# Antibody Fv substitutions against a Sphingomonas DUF6894 protein

The starting design was an antibody Fv modelled against a DUF6894 domain-containing protein from Sphingomonas.

Target: MQRYRFQFGDVGGFAGETLESDHSSGEDAMCDAARTAAEMLKEQAQAGPGLNGFTITIVGPDGQAVGGIEVLIRGPSDRL

Starting Fv: VH: EVKLVESGGDLVKPGGSLKLSCAASGFTFDKYLMSWVRQTPDKRLEWVATINYDGSEKYYPDSVKGRFTISRDNAKNTLYLQIDSLKSEDTAIYFCARIKLLYAFAYWGQGTSVTVSS VL: DIVMTQSPATLSVTPGDRVSLSCRASQTIYSRLHWYQQKSHESPRLLIKFATQLASGIPSRFSGSGSGSDFTLSINSVEPEDVGVYYCQNYEDDIVTFGGGTKLEIK

Structure prediction before any mutation:
């Protein structure tokens, strides 16, 4: 188990926060980040209209980049 | 300031019904998920209901499903809990709580007491 | 269902002590764990979110650690106002589960 950091971007009320969690591998950390993003998106929708995109950046032990999750929301009316 | 005030707790007989209220102020009520959490006499905390912003989605643990109904009136900034077929194990202090990201309960009311006894 | 097990049930300490409260999940919950403090005759207060993140307005003597299934709430120098019951809480798939609590007392 090694310490990973999740850095959150563009999430209302959570922007700029960093969470730490221990994982056996970068792949395990990515899976947790994906599940976290899915739950955040679901909760955002449950709080009403006005969905916003967001990012989770995953930093491994010793500051190594592991990867990230980007959630993009496109507005329903922008093509007119 | 965020403020949650519960009311409607009472002494009731088994098999009875009760409706609890939670008056909300200090925030945009219709933009938040809300929950009810109860504390039994042995000091255990038990989540009992969650409702989304417009009331279209409601969630309950199996222990109360079918007997408890959460609802909200966004025009009155009020959360409700209807408790039917009351049992002795429903004896508790009932808190309303505002949900923040991933079910962190940052704001709680002071609670209203429900006692079920013959 | 996830079971949250807290230990010890009661912890008696002297002001200034460093204390640690344990919470264990029956399966991995990663960092989806929150800590609460409840003082006598008060509502619960959020202390720590996501296992390690100090909630707004909480003194820095409180800290959280752990991930997966084993979690610790630490108070690096206990003060008399810290008397109360401490609960851990998990959220998974629309289900909220609390631990049984640890009572902190001052000798």
């Amino acid at each position: 188990m090694q310490r990973y950091r999740f850095q959150f971007g563009d999430v209302g009320g959570f922007a700029g926060e960093t969470l730490e969690s221990d994982h056996s591998s970068g792949e395990d950390a990515m899976c947790d980040a994906a599940r976290t993003a899915a739950e955040m998106l679901k909760e955002q929708a449950q709080a009403g209209p006005g969905l916003n995109g967001f990012t989770i950046t995953i930093v491994g032990p010793d500051g190594q980049a592991v990867g990230g999750i980007e959630v993009l929301i496109r507005g329903p009316s922008d093509r007119l | 300031e965020v403020k949650l005030v519960e009311s409607g707790g009472d002494l009731v007989k088994p098999g009875g019904s009760l409706k609890l209220s939670c008056a909300a102020s200090g925030f945009t009520f219709d933009k938040y998920l809300m929950s009810w959490v109860r504390q039994t006499p042995d000091k255990r905390l038990e989540w009992v209901a969650t409702i989304n912003y417009d009331g279209s989605e409601k969630y309950y643990p199996d222990s109360v499903k079918g007997r408890f109904t959460i609802s909200r009136d966004n025009a009155k900034n009020t959360l409700y809990l209807q408790i039917d077929s009351l049992k002795s194990e429903d004896t508790a202090i009932y808190f309303c709580a505002r949900i923040k990201l991933l079910y962190a309960f940052a704001y709680w009311g002071q609670g209203t007491s429900v006692t079920v006894s013959s | 269902d996830i079971v949250m097990t807290q230990s010890p049930a009661t912890l008696s300490v002297t002001p200034g002590d460093r204390v640690s409260l344990s919470c264990r999940a029956s399966q991995t919950i990663y960092s989806r764990l929150h800590w609460y403090q409840q003082k006598s005759h008060e509502s619960p207060r959020l202390l720590i979110k996501f296992a390690t993140q100090l909630a707004s307005g909480i003194p820095s003597r409180f800290s959280g650690s752990g991930s997966g299934s084993d979690f610790t709430l630490s108070i690096n120098s206990v003060e008399p106002e810290d008397v109360g019951v401490y609960y851990c809480q998990n959220y998974e798939d629309d289900i909220v589960t609390f631990g049984g609590g640890t009572k902190l007392e001052i000798k």

Numbering is sequential along each chain. Binder residues are labelled heavy or light, and all others belong to the target. The heavy chain covered the end of a target helix, around Glu43 and Gln46, and the following loop. The light chain met the helix's charged face, from Asp32 to Lys42, and the strands beside it. All structures and binding effects, however plausible, were computed rather than measured. Each mutant was made from, and compared with, the best design so far, termed the template.

## CDR-L1 and neighbouring loops

Per the model, binding after heavy p.Tyr103Phe + light p.Arg32Leu moved sharply downward, and the mutant had no reliable pose. Heavy Tyr103 had only grazed Glu43, whereas light Arg32 had formed a salt bridge with Asp32 and a hydrogen bond to Thr36. Leucine can make neither, a likely but unisolated cause.

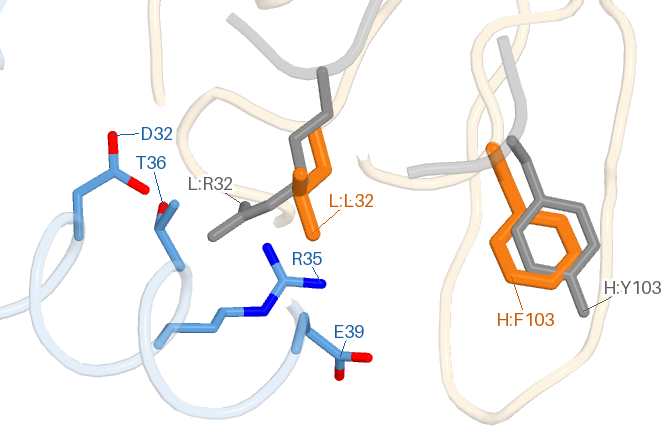
Light p.Arg32Leu and heavy p.Tyr103Phe with target Asp32, Arg35, Thr36 and Glu39, showing old side chains in gray, new ones in orange and target residues in blue. The close-ups each come from a single predicted structure, whose polar contacts are dashed; the description keeps to bonds found in a majority of the models.

With light p.Tyr30His + p.Glu92Asp, predicted binding came out much stronger, and this mutant became the template. Light His30 still packed against His23 and Asp32 but lacked the tyrosine's hydrogen bond to Asp28. The shorter light Asp92 kept the salt bridge to Arg35. Heavy Glu57 and Leu101 lost contacts, so the interactions did not explain the gain.

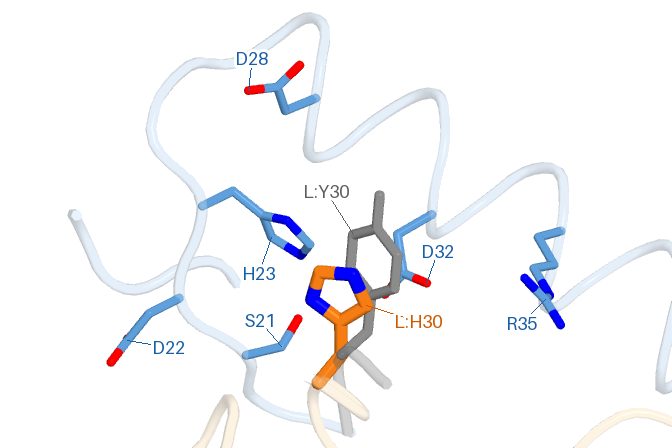
Light p.Tyr30His with target His23, Asp28, Asp32 and Arg35.

As for light p.His30Thr, the mutant was predicted to bind far more loosely and could not be placed confidently. A small, branched threonine probably could not fill the space that either ring had occupied against His23 and Asp32.

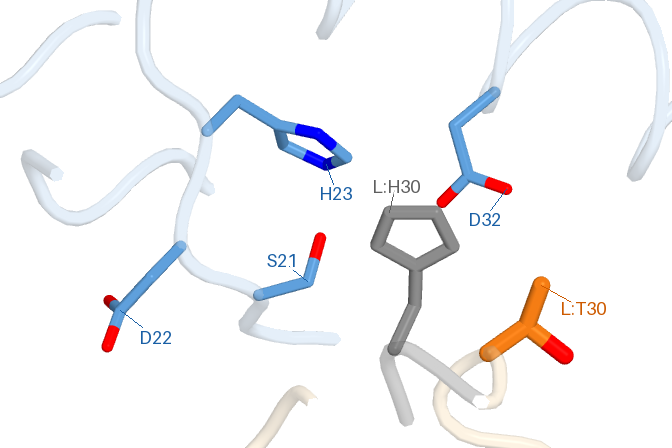
Light p.His30Thr, laid onto the template's pose, with target Ser21, Asp22, His23 and Asp32.

The predicted effect of heavy p.Tyr59Phe + light p.Tyr91Lys was to lower affinity greatly. Without its hydroxyl, heavy position 59 lost its hydrogen bond to Gln46. Light Tyr91 had brushed Glu39, but the lysine found no lasting partner despite its complementary charge. Light His30 also lost its packing against His23.

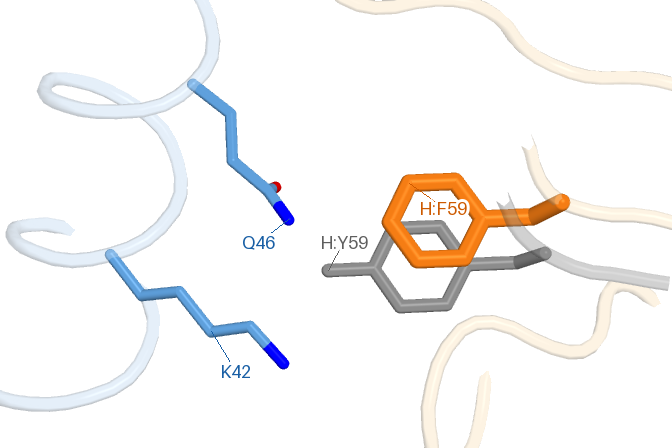
Heavy p.Tyr59Phe with target Lys42 and Gln46.

## The heavy-chain loops and the target helix

In the model, binding after heavy p.Tyr32His moved upward, and the substitution was carried forward. The tyrosine had made no consistent target contact and the histidine only skimmed Ala47, too little to explain the improvement.

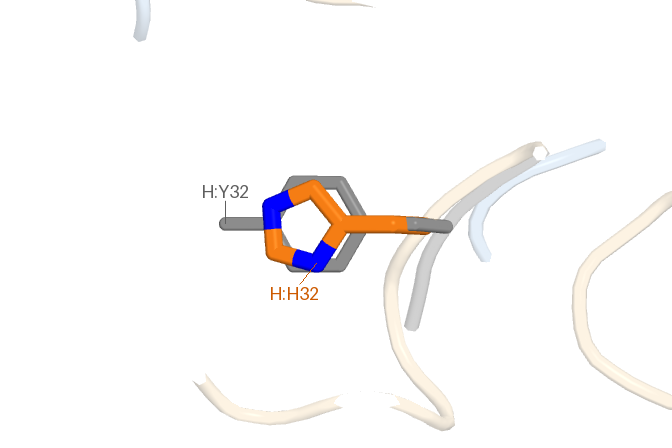
Heavy p.Tyr32His, with no target residue near enough to be drawn.

With heavy p.Lys31Val + p.Asn52His, computed binding came out much weaker than for the template. Heavy Val31, like the lysine, lay loosely against the target loop. Heavy His52 added a hydrogen bond to Gln46, but heavy Tyr59 lost its own, and heavy Leu33 and Leu102 lost packing against Ala47 and Met40, respectively. The larger histidine may have disturbed its neighbours, although it was not tested alone.

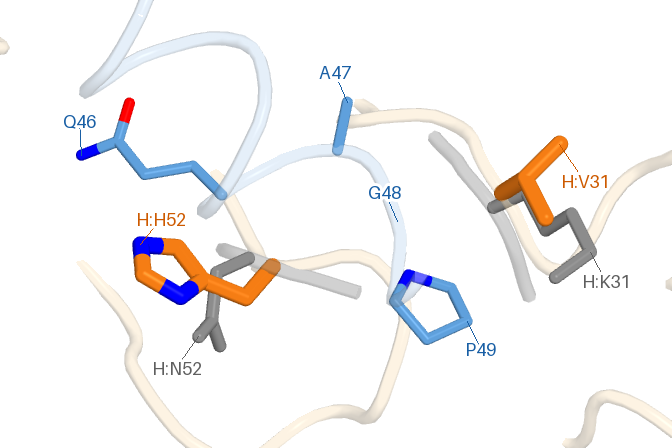
Heavy p.Asn52His and p.Lys31Val with target Gln46, Ala47, Gly48 and Pro49.

For heavy p.Lys31Asn + p.Tyr103Arg + light p.Ser31Ala + p.Asp93Trp, the prediction was tighter binding, and all four entered the template. Heavy Arg103 replaced a marginal contact with a salt bridge and backbone hydrogen bond to Glu43, plus a hydrogen bond to Gln46. Light Trp93 lay across Arg35, Ala38, Glu39 and Lys42, where the aspartate had only grazed Lys42; the aliphatic stems of long charged residues can support a broad ring. Light Ala31 traded a hydrogen bond to the Glu20 backbone for packing against Leu19, and heavy Asn31 remained peripheral. The arginine and tryptophan were plausible contributors, but neither was isolated.

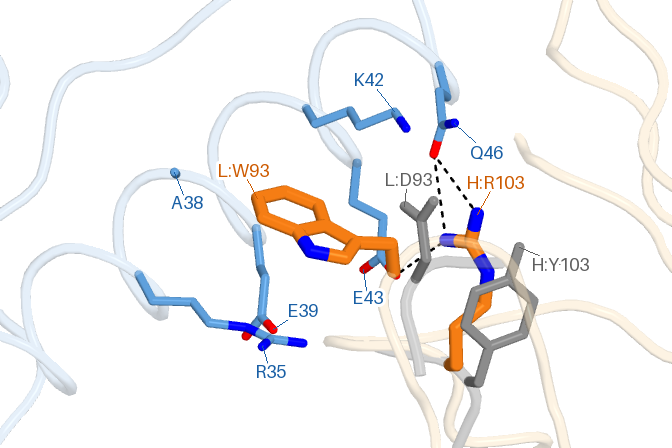
Light p.Asp93Trp and heavy p.Tyr103Arg with target Arg35, Ala38, Glu39, Lys42, Glu43 and Gln46.

## The strand face and the helix end

The computed effect of heavy p.Leu101Ile + light p.His30Leu was a large fall in affinity. Heavy Ile101 kept the leucine's contact with Phe14 but not with Glu17. Light Leu30 still packed against His23 and Asp32. Together with the threonine result, this suggested that the site preferred a flat, polar ring, though the isoleucine may have contributed.

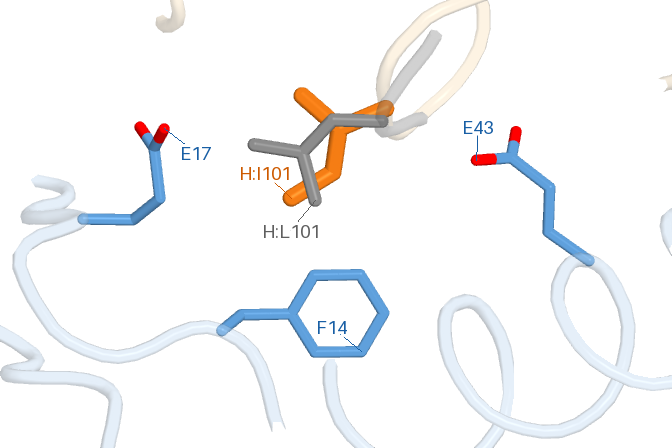
Heavy p.Leu101Ile with target Phe14, Glu17 and Glu43.

Per the model, binding after heavy p.Tyr59Phe + light p.Thr52Leu moved neither up nor down appreciably, and the template was retained. Heavy Phe59 packed against Gln46 instead of hydrogen bonding, while light Leu52 made fuller contact with Glu20 than the threonine had. Unless these effects cancelled, the hydroxyl was dispensable here, which cast suspicion on light Lys91 in the earlier pairing.

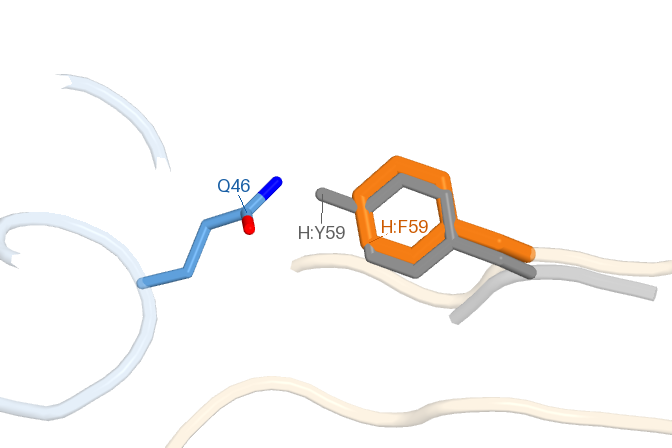
Heavy p.Tyr59Phe with target Gln46.

With heavy p.Leu33Arg + p.Leu101Met + p.Arg103Asp + light p.Ala31Leu, predicted binding came out weaker. Heavy Arg33 gained a salt bridge to Glu43 but gave up packing against Ala47. Heavy Asp103 lost the arginine's bonds and put a negative charge near Glu43, a probable penalty. Heavy Met101 kept Phe14 and exchanged Glu17 for Glu43, while light Leu31 extended beyond Leu19 to Glu20 and Ser21. Light Trp93 also lost contact with Lys42.

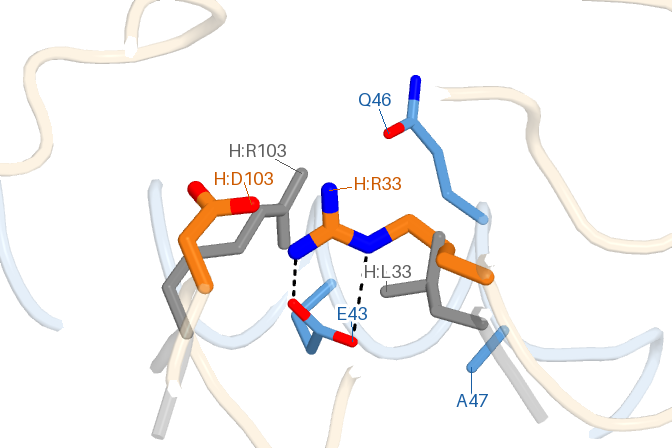
Heavy p.Leu33Arg and p.Arg103Asp with target Glu43, Gln46 and Ala47.

As for heavy p.Tyr53Thr + light p.Trp93Asp, the mutant was expected to bind far more loosely. Heavy Tyr53 had covered Ala47, Gly48 and Pro49 and bonded backbone to backbone with Gln46; the threonine reached only Ala47. Light Asp93 formed a salt bridge with Lys42 but abandoned the tryptophan's broad packing. The new polar contacts apparently could not replace the lost aromatic surface.

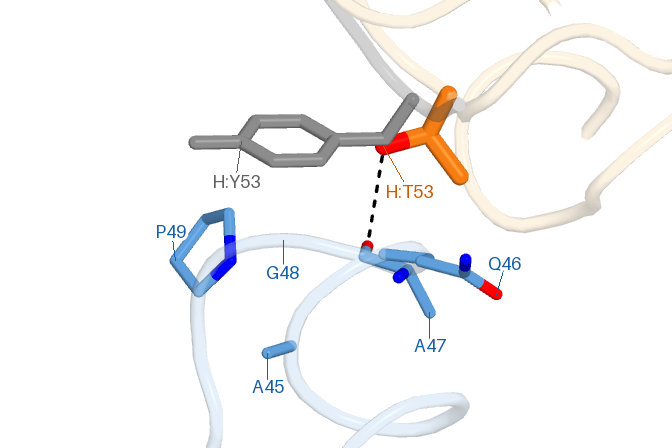
Heavy p.Tyr53Thr with target Gln46, Ala47, Gly48 and Pro49.

The modelled effect of heavy p.Leu101Ile + light p.Lys49Phe was to lower affinity. The isoleucine again lost Glu17, and light framework position 49 exchanged its salt bridge to that residue for packing against Phe14. Leaving Glu17 without either partner may have outweighed new hydrogen bonds from light Gln53 and Tyr91.

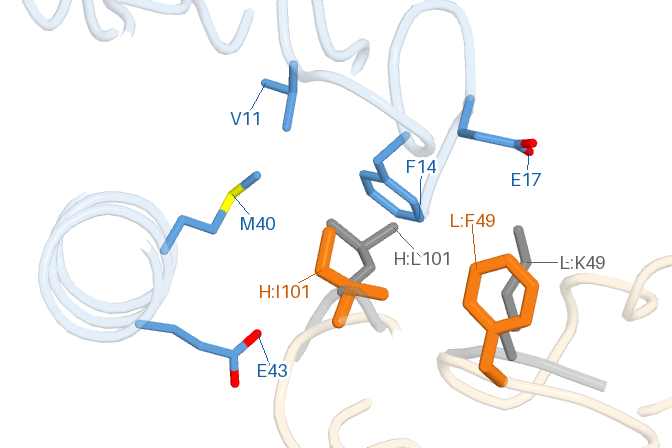
Heavy p.Leu101Ile and light p.Lys49Phe with target Phe14, Glu17, Met40 and Glu43.

## CDR-H3 and CDR-L3

In the model, binding after heavy p.Leu101Gln stayed about level, and the leucine was kept. The glutamine still packed against Phe14 and added hydrogen bonds to Glu17 and the Gly13 backbone. The cost of removing water from its amide may have offset them.

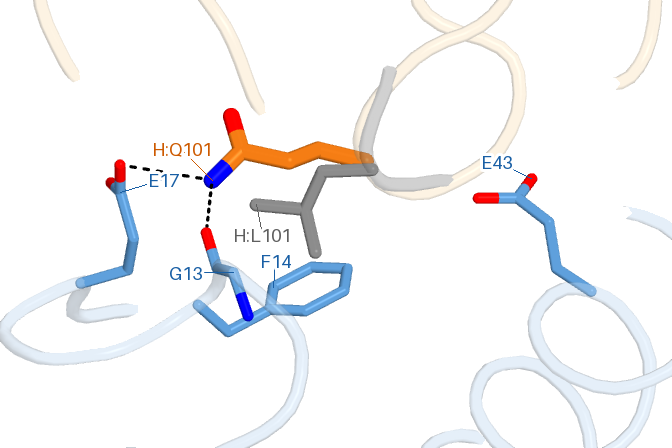
Heavy p.Leu101Gln with target Gly13, Phe14 and Glu17.

With light p.Asp94Ser, computed binding came out weaker than for the template. The aspartate had formed a salt bridge with Lys42 and a hydrogen bond to Gln46, whereas the short, neutral serine held no stable contact. Those lost bonds were the likely cause.

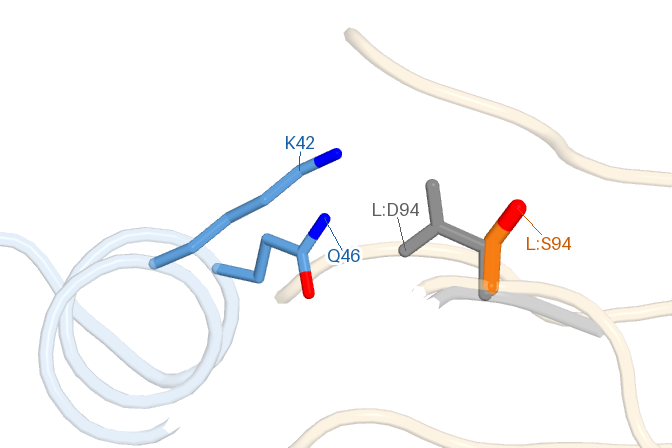
Light p.Asp94Ser with target Lys42 and Gln46.

For heavy p.Leu102Tyr + p.Arg103Lys, the prediction was much looser binding. Heavy Lys103 reproduced the arginine's bonds to Glu43 and Gln46. Heavy Tyr102 retained Met40 packing and the backbone bond to Glu43 but lost Glu39, and heavy Leu101 lost Glu17. The bulkier ring may have fitted poorly against the helix, although a cost from the lysine could not be excluded.

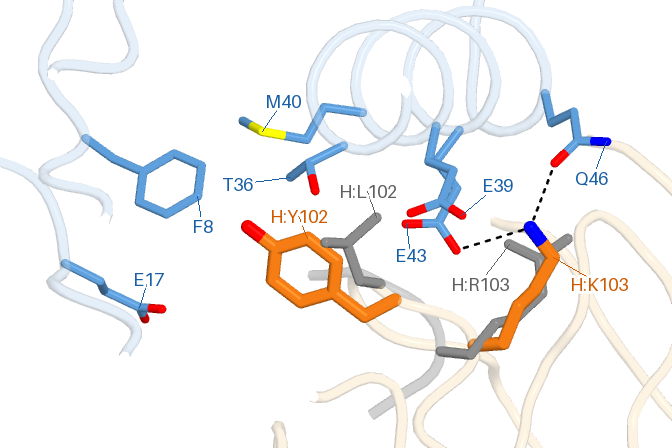
Heavy p.Leu102Tyr and p.Arg103Lys with target Glu39, Met40, Glu43 and Gln46.

The predicted effect of heavy p.Leu101Thr was to leave affinity essentially unchanged, and it was not adopted. The threonine only grazed Phe14 and Glu43, implying that the leucine's packing contributed little. This tolerance pointed toward the accompanying substitutions in the earlier heavy Ile101 mutants.

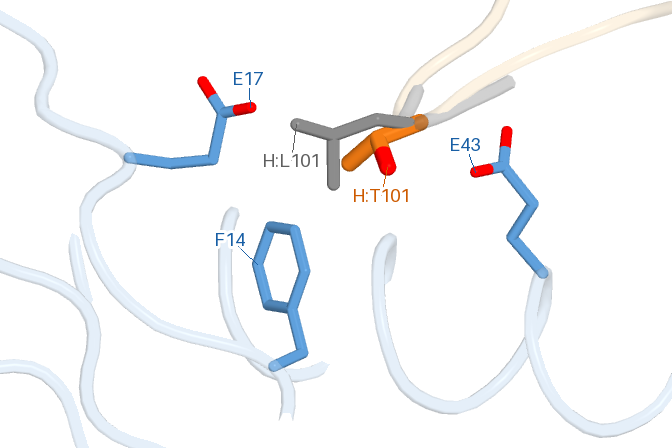
Heavy p.Leu101Thr with target Phe14, Glu17 and Glu43.

## The assembled interface

The best design carried heavy p.Lys31Asn + p.Tyr32His + p.Tyr103Arg and light p.Tyr30His + p.Ser31Ala + p.Glu92Asp + p.Asp93Trp. It had a confidently modelled interface and was predicted to bind far more strongly than the starting design.

Final Fv: VH: EVKLVESGGDLVKPGGSLKLSCAASGFTFDNHLMSWVRQTPDKRLEWVATINYDGSEKYYPDSVKGRFTISRDNAKNTLYLQIDSLKSEDTAIYFCARIKLLRAFAYWGQGTSVTVSS VL: DIVMTQSPATLSVTPGDRVSLSCRASQTIHARLHWYQQKSHESPRLLIKFATQLASGIPSRFSGSGSGSDFTLSINSVEPEDVGVYYCQNYDWDIVTFGGGTKLEIK

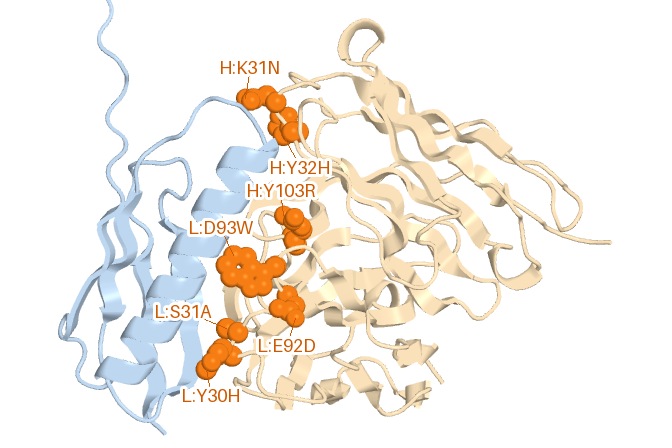
The final complex, with the target in pale blue, the binder in pale orange and side chains that differ from the start as orange spheres.

The predictions favored complementary charges along the target helix: arginines at light 32 and heavy 103 facing Asp32 and Glu43, and aspartates at light 92 and 94 facing Arg35 and Lys42. Light Lys49 served Glu17 on the strand face. They also favored rings, with light His30 against His23, light Trp93 across the helix and heavy Tyr53 over the loop, alongside leucine at heavy 102 and histidine at heavy 32. Only light His30, light Asp94 and heavy His32 were supported by single substitutions; the other preferences were inferred from combinations and contacts.

Heavy 101 tolerated glutamine or threonine, and heavy 59 appeared to accept phenylalanine. The predictions argued against replacing the contact rings at light 30, light 93 and heavy 53 with smaller non-aromatic residues, removing salt-bridge partners, placing an acid near Glu43, or enlarging heavy 52 or 102. Added hydrogen bonds alone did not reliably improve predicted binding.